The target is the HARP domain of SWI/SNF-related matrix-associated actin-dependent regulator of chromatin subfamily A-like protein 1 homolog, from Caenorhabditis elegans.

Target sequence: PTSLIKPTIGVKLKLDIGDRIKIEFYPFHSAVIDLIKQVPSRNYDPAKRSWTVASSDHITISNILKNATAVKVELEPLP

Starting nanobody, numbered sequentially along the chain: EVQLLESGGGEVQPGGSLRLSCAASGFTISSYYMSWYRQAPGKQREWVSVIDHDGDIYYAESVKGRFTISRDNAKNTLYLQMSSLRAEDTAVYYCAKTYGFGSDDDDYWGQGTLVTVKP

Predicted complex (target, then binder):
Amino acid sequence: PTSLIKPTIGVKLKLDIGDRIKIEFYPFHSAVIDLIKQVPSRNYDPAKRSWTVASSDHITISNILKNATAVKVELEPLP
Amino acid sequence: EVQLLESGGGEVQPGGSLRLSCAASGFTISSYYMSWYRQAPGKQREWVSVIDHDGDIYYAESVKGRFTISRDNAKNTLYLQMSSLRAEDTAVYYCAKTYGFGSDDDDYWGQGTLVTVKP
């Protein structure tokens, strides 16, 4: 049944200023925010509504996203 | 139907205090990023503060230490306690149902309440 299908969220990681990784995702789903919040280096800019993590946490954020259970994540890693 | 009804605006002297309220209906405020914005005459609307679905709180630098956002989930009401008010704080203040990433396309706004800090 369609009610058992997890939504699919595309997530893209981009290099950002200050040795940070910017996390973009579409469509919006708060479960992705909950995953980002598991990374200690995460930062949220409320004015821009943007999320970053330190570049040193690249593997950590990638693993958290790949192992997501509440949504299906299609991850586009750093180029 | 979503409704946001702001109240508590008025005139105040510099250094004074006001408490703004935003009564919400049609949704549960604790499930969203609930935000305050303000718009001074001739300026763009600017973000003031937000409380997220986890209860994490953020402030614009210009109001940090002077304003306090809070909510009462039982009353489904968002608050902004404003202290040490300055002439620069004069604006229409808006309550908004917002989201923690991306654009503002799906935001819902109240009609606003005017705060005037007399010089």

However plausible they look, the structures and binding effects described here are predictions, not measurements.

What does T98Y+G100E do, given that the binder's Thr98 rests against target Arg49 and the Gly100 backbone hydrogen-bonds to target Tyr44 and Trp51? Computed binding goes down sharply. No reliable binding arrangement emerges. The larger side chains may not fit where this loop, CDR3, meets the target, though neither mutation can be blamed alone.

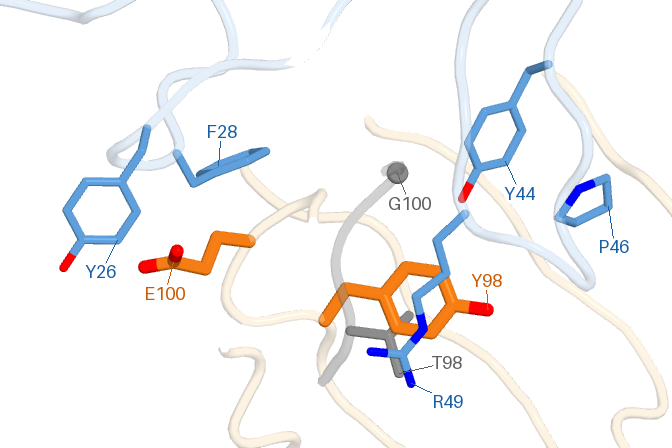
T98Y+G100E near target Tyr44 and Arg49, with the old binder overlaid on the new pose, old side chains gray, new ones orange and target residues blue. Dashes in these pictures mark polar contacts in a single prediction; only those that persist from model to model count as bonds in the text.

What about Y33F+G102R, where Tyr33 touches target Ile33 and Tyr44, and Gly102 pairs backbones with target Arg49? The result is expected to be a weaker binder, with some doubt. Phe33 keeps both contacts and Arg102 reaches target Tyr26, but Gly100 and Phe101 lose some of theirs, suggesting a disturbed CDR3.

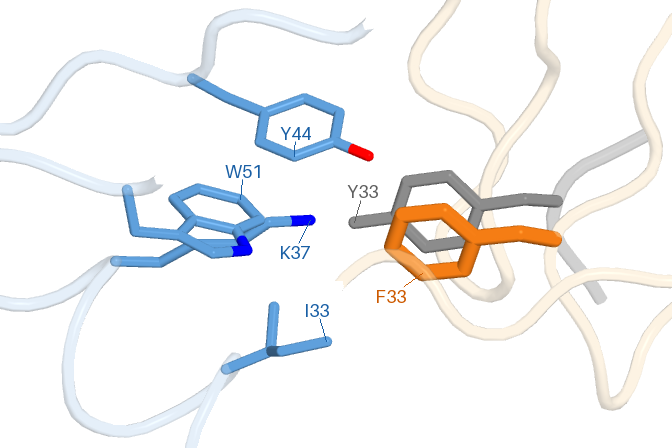
Y33F beside target Ile33, Lys37, Tyr44 and Trp51.

How does T98E+G102R fare, replacing two residues that contact target Arg49? Computed binding goes down, so the starting design remains the incumbent, the best so far. Glu98 forms a salt bridge with that arginine, but binder Tyr37 loses its hydrogen bond to it and Gly100 loses one to target Tyr44. These losses may outweigh the new charge pair.

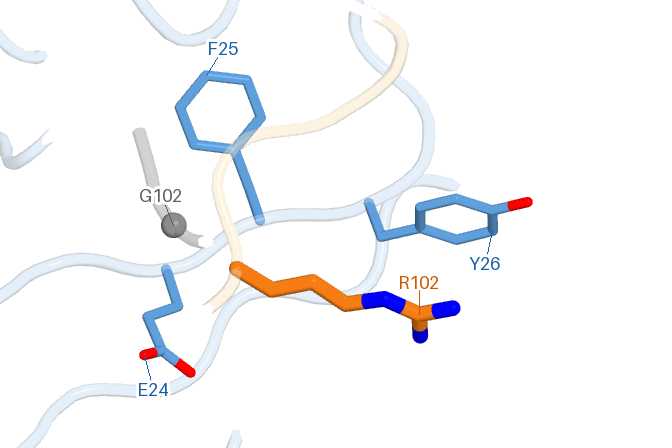
G102R near target Glu24, Phe25 and Tyr26, with the old binder overlaid on the new pose.

What happens with Y58Q+D107R, when Tyr58 lies against target Tyr44 and Pro46, and Asp107 forms a salt bridge with target Arg49? Computed binding goes up, and this design becomes the incumbent. Gln58 keeps only the proline contact, while Arg107 lies against target Arg49 despite their like charges. Neither looks helpful in itself. The gain may come from elsewhere: binder Tyr32 and Tyr33 now reach target Phe28, and Tyr33 also meets target Trp51.

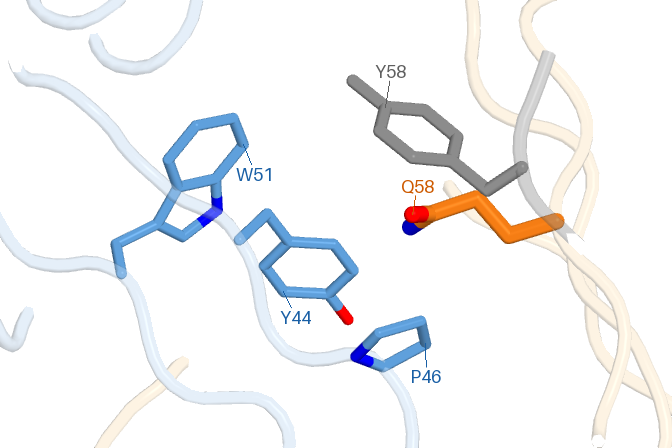
Y58Q beside target Tyr44, Pro46 and Trp51.

In this incumbent, Tyr33 sits among target Phe28, Ile33, Tyr44 and Trp51, while Thr98 and Gly102 only graze the target. What does Y33F+T98E+G102R do here? It is expected to make a stronger binder, and all three mutations are kept. Phe33 holds the same hydrophobic patch, Glu98 forms a salt bridge with target Arg49, and Arg102 leans on target Tyr26. These mutations did not help in pairs earlier, so context seems to matter. Perhaps Glu98 is more welcome once position 107 is no longer negative.

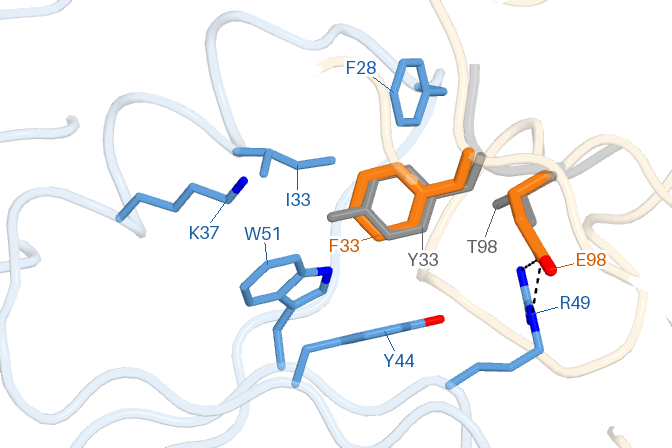
Y33F+T98E among target Phe28, Ile33, Tyr44, Arg49 and Trp51.

Phe101 pairs backbones with target Phe25 and nestles among target Phe25, Phe28, Tyr44, Arg49 and Trp51. What follows from F101I+R102G, which also removes the arginine touching target Tyr26? A weaker binder is expected. Ile101 packs only against target Phe25, though both new residues make backbone hydrogen bonds to target Arg49. Isoleucine probably cannot span the aromatic cluster as the ring does.

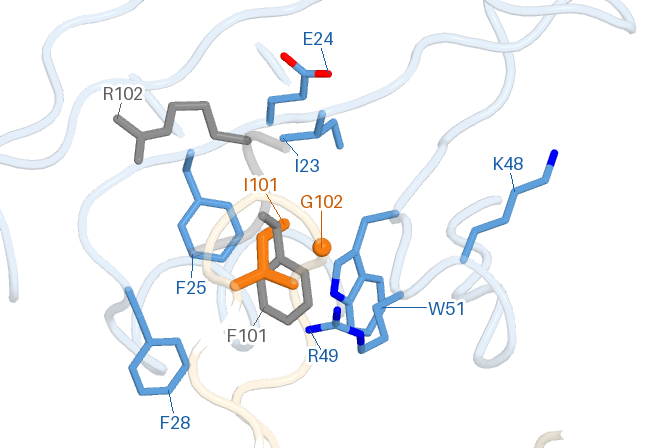
F101I+R102G near target Phe25, Phe28, Arg49 and Trp51.

And R102G+S103N, with Arg102 on target Tyr26 and the Ser103 backbone bonded to target Arg49? Computed binding holds about level, and the incumbent stays. Gly102 hardly reaches the target, while Asn103 keeps the backbone bond. Arg102 therefore looks dispensable, which points to F101I as the likely cost in the previous step.

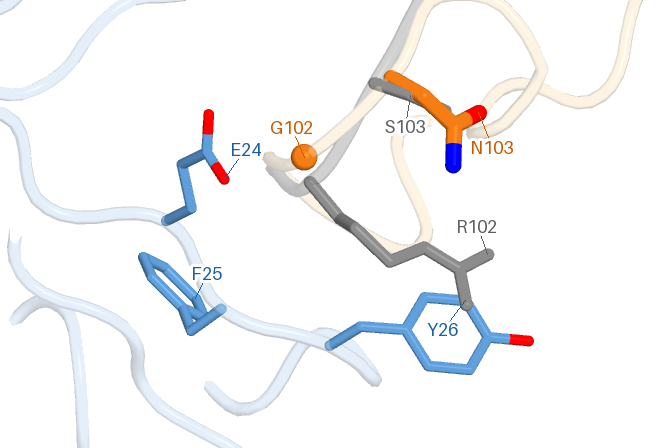
R102G+S103N beside target Glu24, Phe25 and Tyr26.

What does Y32M change, replacing a ring that rests on target Phe28? Computed binding is essentially unchanged, and Tyr32 stays. Methionine touches the same residue, so a flexible hydrophobic side chain apparently serves about as well.

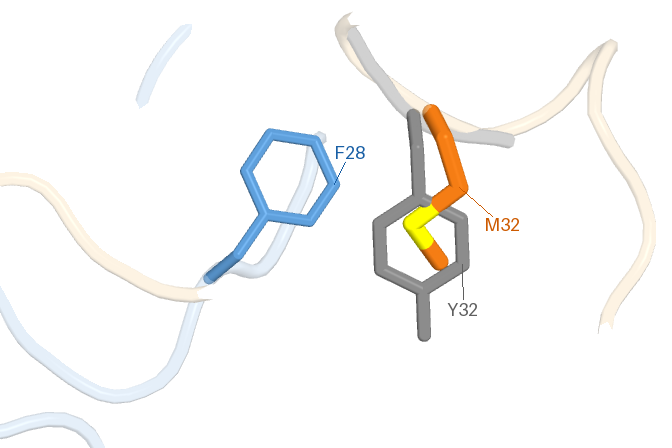
Y32M beside target Phe28.

His53 touches target Ser30 and Ile33 and hydrogen-bonds to target Asp34, while Glu98 and Arg102 engage target Arg49 and Tyr26. How does H53L+E98D+R102G turn out? It is expected to be a much weaker binder. Leu53 retains only the serine contact, and although Asp98 keeps the salt bridge, Tyr32 and Phe33 come off target Phe28. The leucine or the shorter acid may shift the fit, but this step cannot separate them.

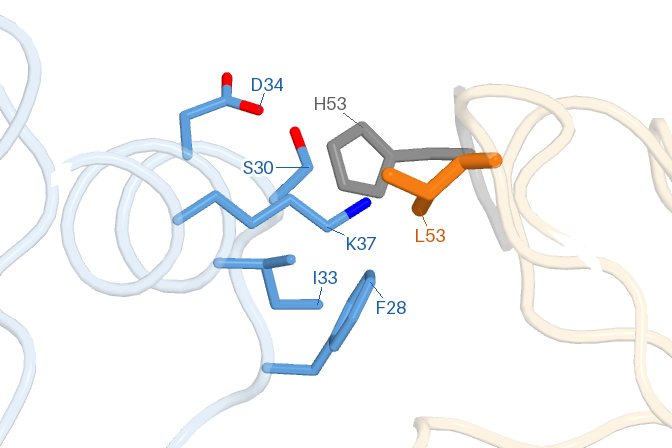
H53L near target Ser30, Ile33 and Asp34.

What does R102S do alone, at the position touching target Tyr26? Computed binding barely moves, and the mutation is not kept. Serine only brushes the target strand from Glu24 to Tyr26, further evidence that the arginine's contact adds little.

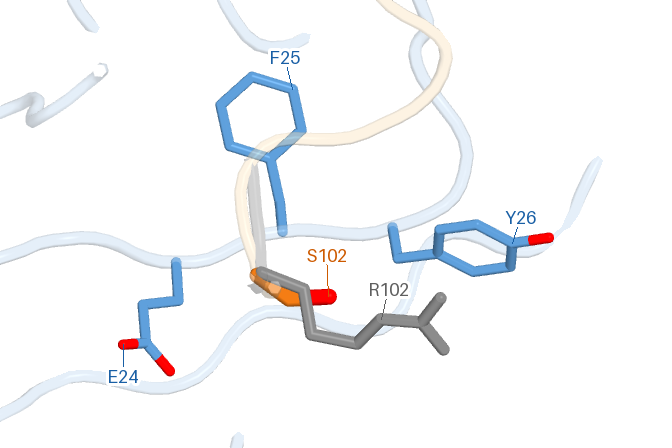
R102S beside target Glu24, Phe25 and Tyr26.

Gln58 rests on target Pro46, so what comes of Q58V? Computed binding goes down steeply. Valine still touches the proline, but over in CDR3, Ser103 and Asp106 lose backbone bonds to target Arg49, and Ser103 turns to target Lys22 and Glu24. The local contacts do not explain so large a drop.

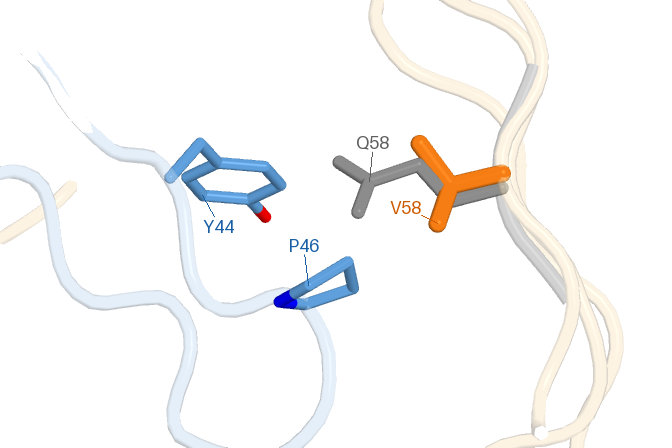
Q58V beside target Tyr44 and Pro46.

What about Y32D+H53S, replacing the ring on target Phe28 and the histidine on the target helix? The design is expected to bind about as well as the incumbent, which stays. Asp32 scarcely reaches target Phe28, but Ser53 now touches it along with target Ser30, perhaps compensating. The hydrogen bond to target Asp34 seems not to be essential.

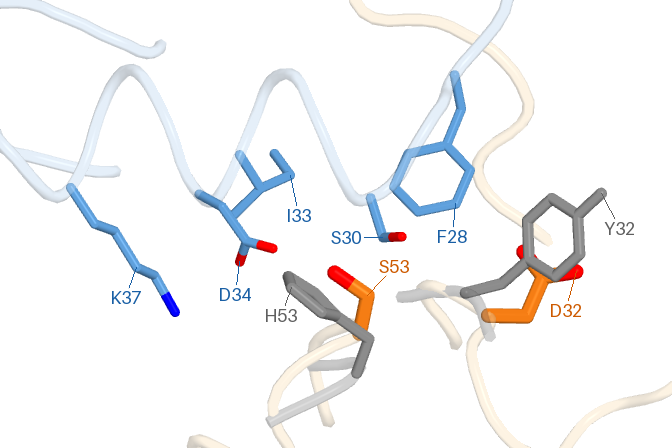
Y32D+H53S near target Phe28, Ser30, Ile33 and Asp34.

How does H53P fare at that same spot against target Ser30, Ile33 and Asp34? Here computed binding goes down. Proline gives up the helix contacts and only skims target Phe28. Unlike serine it offers little in return, and its rigid backbone may also strain CDR2.

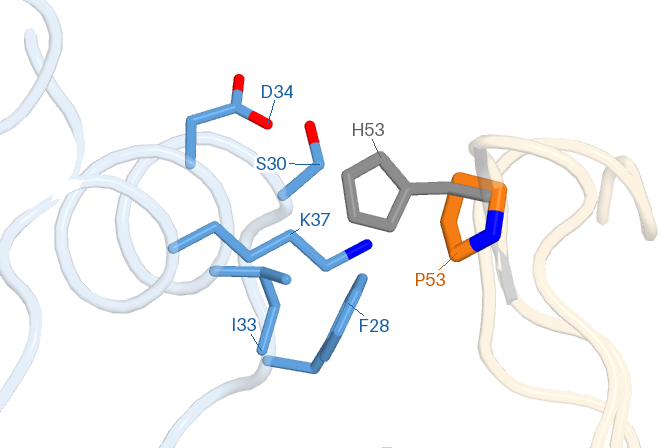
H53P near target Phe28, Ser30, Ile33 and Asp34.

Val50 touches target Pro46, Asp56 pairs with target Lys37, and Arg102 meets target Tyr26. What does V50Y+D56E+R102F bring? A far weaker binder is expected. Each new residue finds a partner: Tyr50 adds target Tyr44, Glu56 adds target Arg42, and Phe102 moves to target Arg49. But the binder shifts, and Phe33 leaves target Phe28 and Ile33. The added bulk may buy these contacts at the expense of the hydrophobic patch.

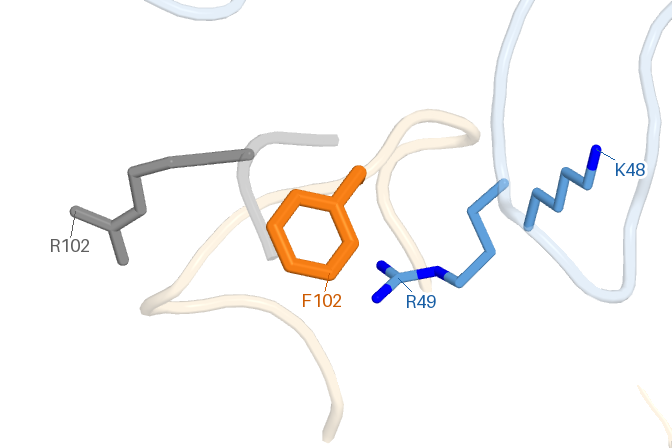
R102F near target Lys48 and Arg49, with the old binder overlaid on the new pose.

What if Q58I replaces the glutamine on target Pro46? Computed binding stays about the same, and Gln58 remains. Isoleucine keeps the proline contact, and CDR3 trades hydrogen bonds much as it does with valine. That rearrangement is thus unlikely to explain valine's result.

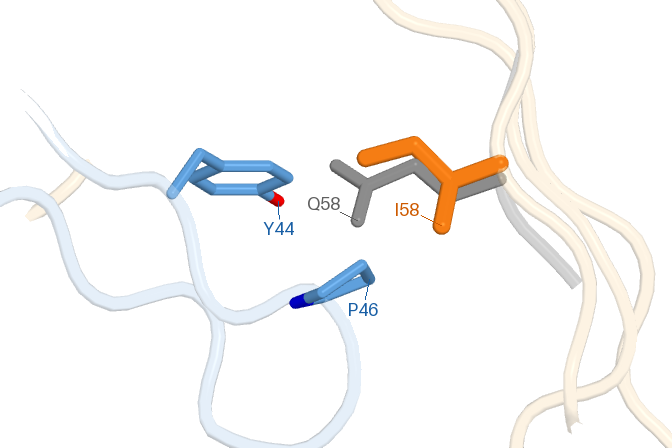
Q58I beside target Tyr44 and Pro46.

Glu98 and Arg107 both touch target Arg49, and Arg102 touches target Tyr26. Where does E98I+R102G+D107 reversal, that is E98I+R102G+R107D, lead? Computed binding goes down a long way. Ile98 still touches target Arg49 but cannot pair with its charge, while Asp107 regains its salt bridge. Phe33 and Tyr99 both lose contacts with target Phe28. An acid at 107 apparently cannot stand in for one at 98, although the mutations are not tested separately.

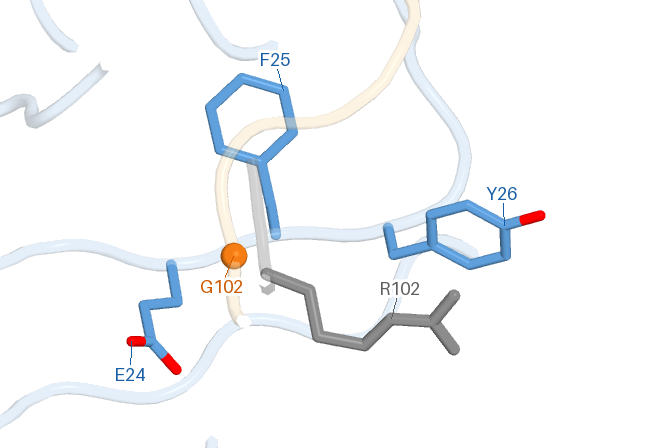
R102G beside target Glu24, Phe25 and Tyr26.

What does Q58R do to the contact with target Pro46? This variant is expected to be a weaker binder. Arginine keeps the contact and adds a hydrogen bond to the backbone of target Tyr44, so the contacts offer no clear reason for the loss.

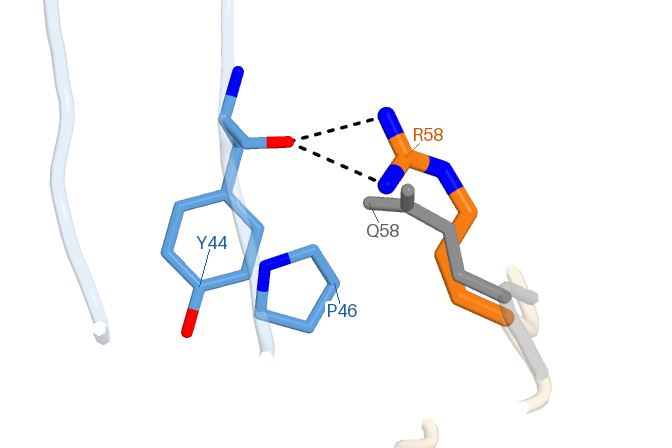
Q58R beside target Tyr44 and Pro46.

Tyr99 lies against target Tyr26 and pairs backbones with target Phe28. What is the effect of Y99E? Computed binding goes up, making this the incumbent. Glu99 keeps the backbone bond and gives up the ring contact. The gain belongs to this mutation, yet no new contact explains it. A polar side chain may simply suit the loop better here.

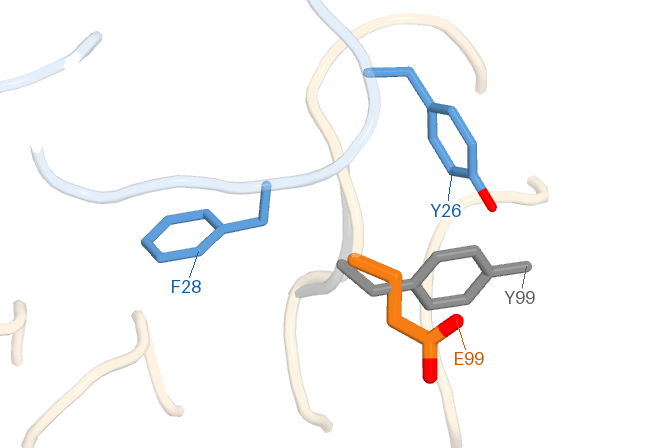
Y99E beside target Tyr26 and Phe28.

How about S31F+Q58I, with Ser31 just grazing target Phe28 and Ser30, and Gln58 on target Pro46? Computed binding shows no real change, and neither mutation is kept. Ile58 again holds the proline contact, while Phe31 seems too peripheral to put its ring to use.

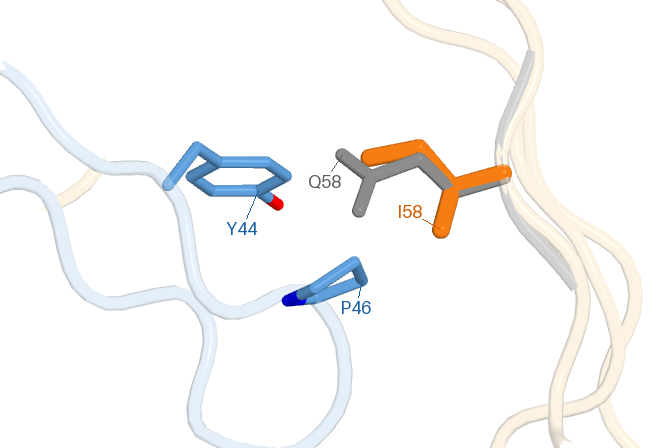
Q58I near target Tyr44 and Pro46.

The best design overall carries Y33F+Y58Q+T98E+Y99E+G102R+D107R. It is expected to be a much stronger binder than the start, and its interface is predicted with confidence.

Final sequence: EVQLLESGGGEVQPGGSLRLSCAASGFTISSYFMSWYRQAPGKQREWVSVIDHDGDIQYAESVKGRFTISRDNAKNTLYLQMSSLRAEDTAVYYCAKEEGFRSDDDRYWGQGTLVTVKP

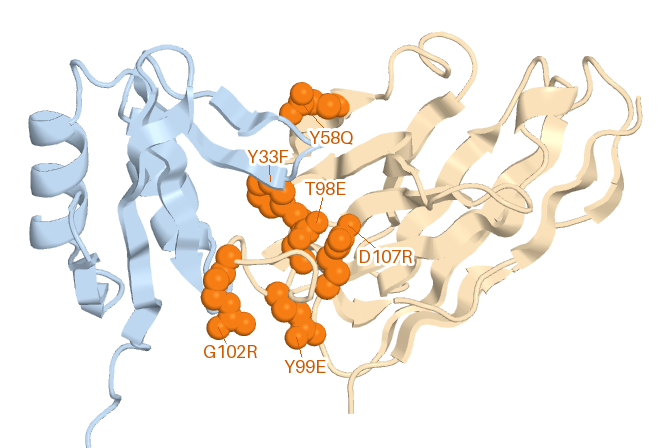
The final complex, with the target pale blue, the binder pale orange and side chains that differ from the start as orange spheres.

The predictions favor a binder that covers the hydrophobic patch formed by target Phe25, Phe28, Ile33, Tyr44 and Trp51, using aromatic rings at binder positions 33 and 101. Around that core, binder Asp52, Asp54 and Asp56 pair with target Lys37, and Glu98 and Asp104 pair with target Arg49. Glu98 is favored only in company, in designs that also carry Phe33, Gln58 and Arg107. CDR3 grips through its backbone too, notably at 99, where glutamate is preferred to tyrosine.

Binder positions 31, 32 and 102 look more forgiving. Position 53 accepts histidine, or serine alongside Asp32, and position 58 accepts glutamine or isoleucine. The predictions argue against proline at 53, valine or arginine at 58, and giving up the ring at 101. They also disfavor the bulkier combinations T98Y+G100E and V50Y+D56E+R102F. Extra contacts appear to be a poor trade whenever they pull binder Phe33 away from target Phe28.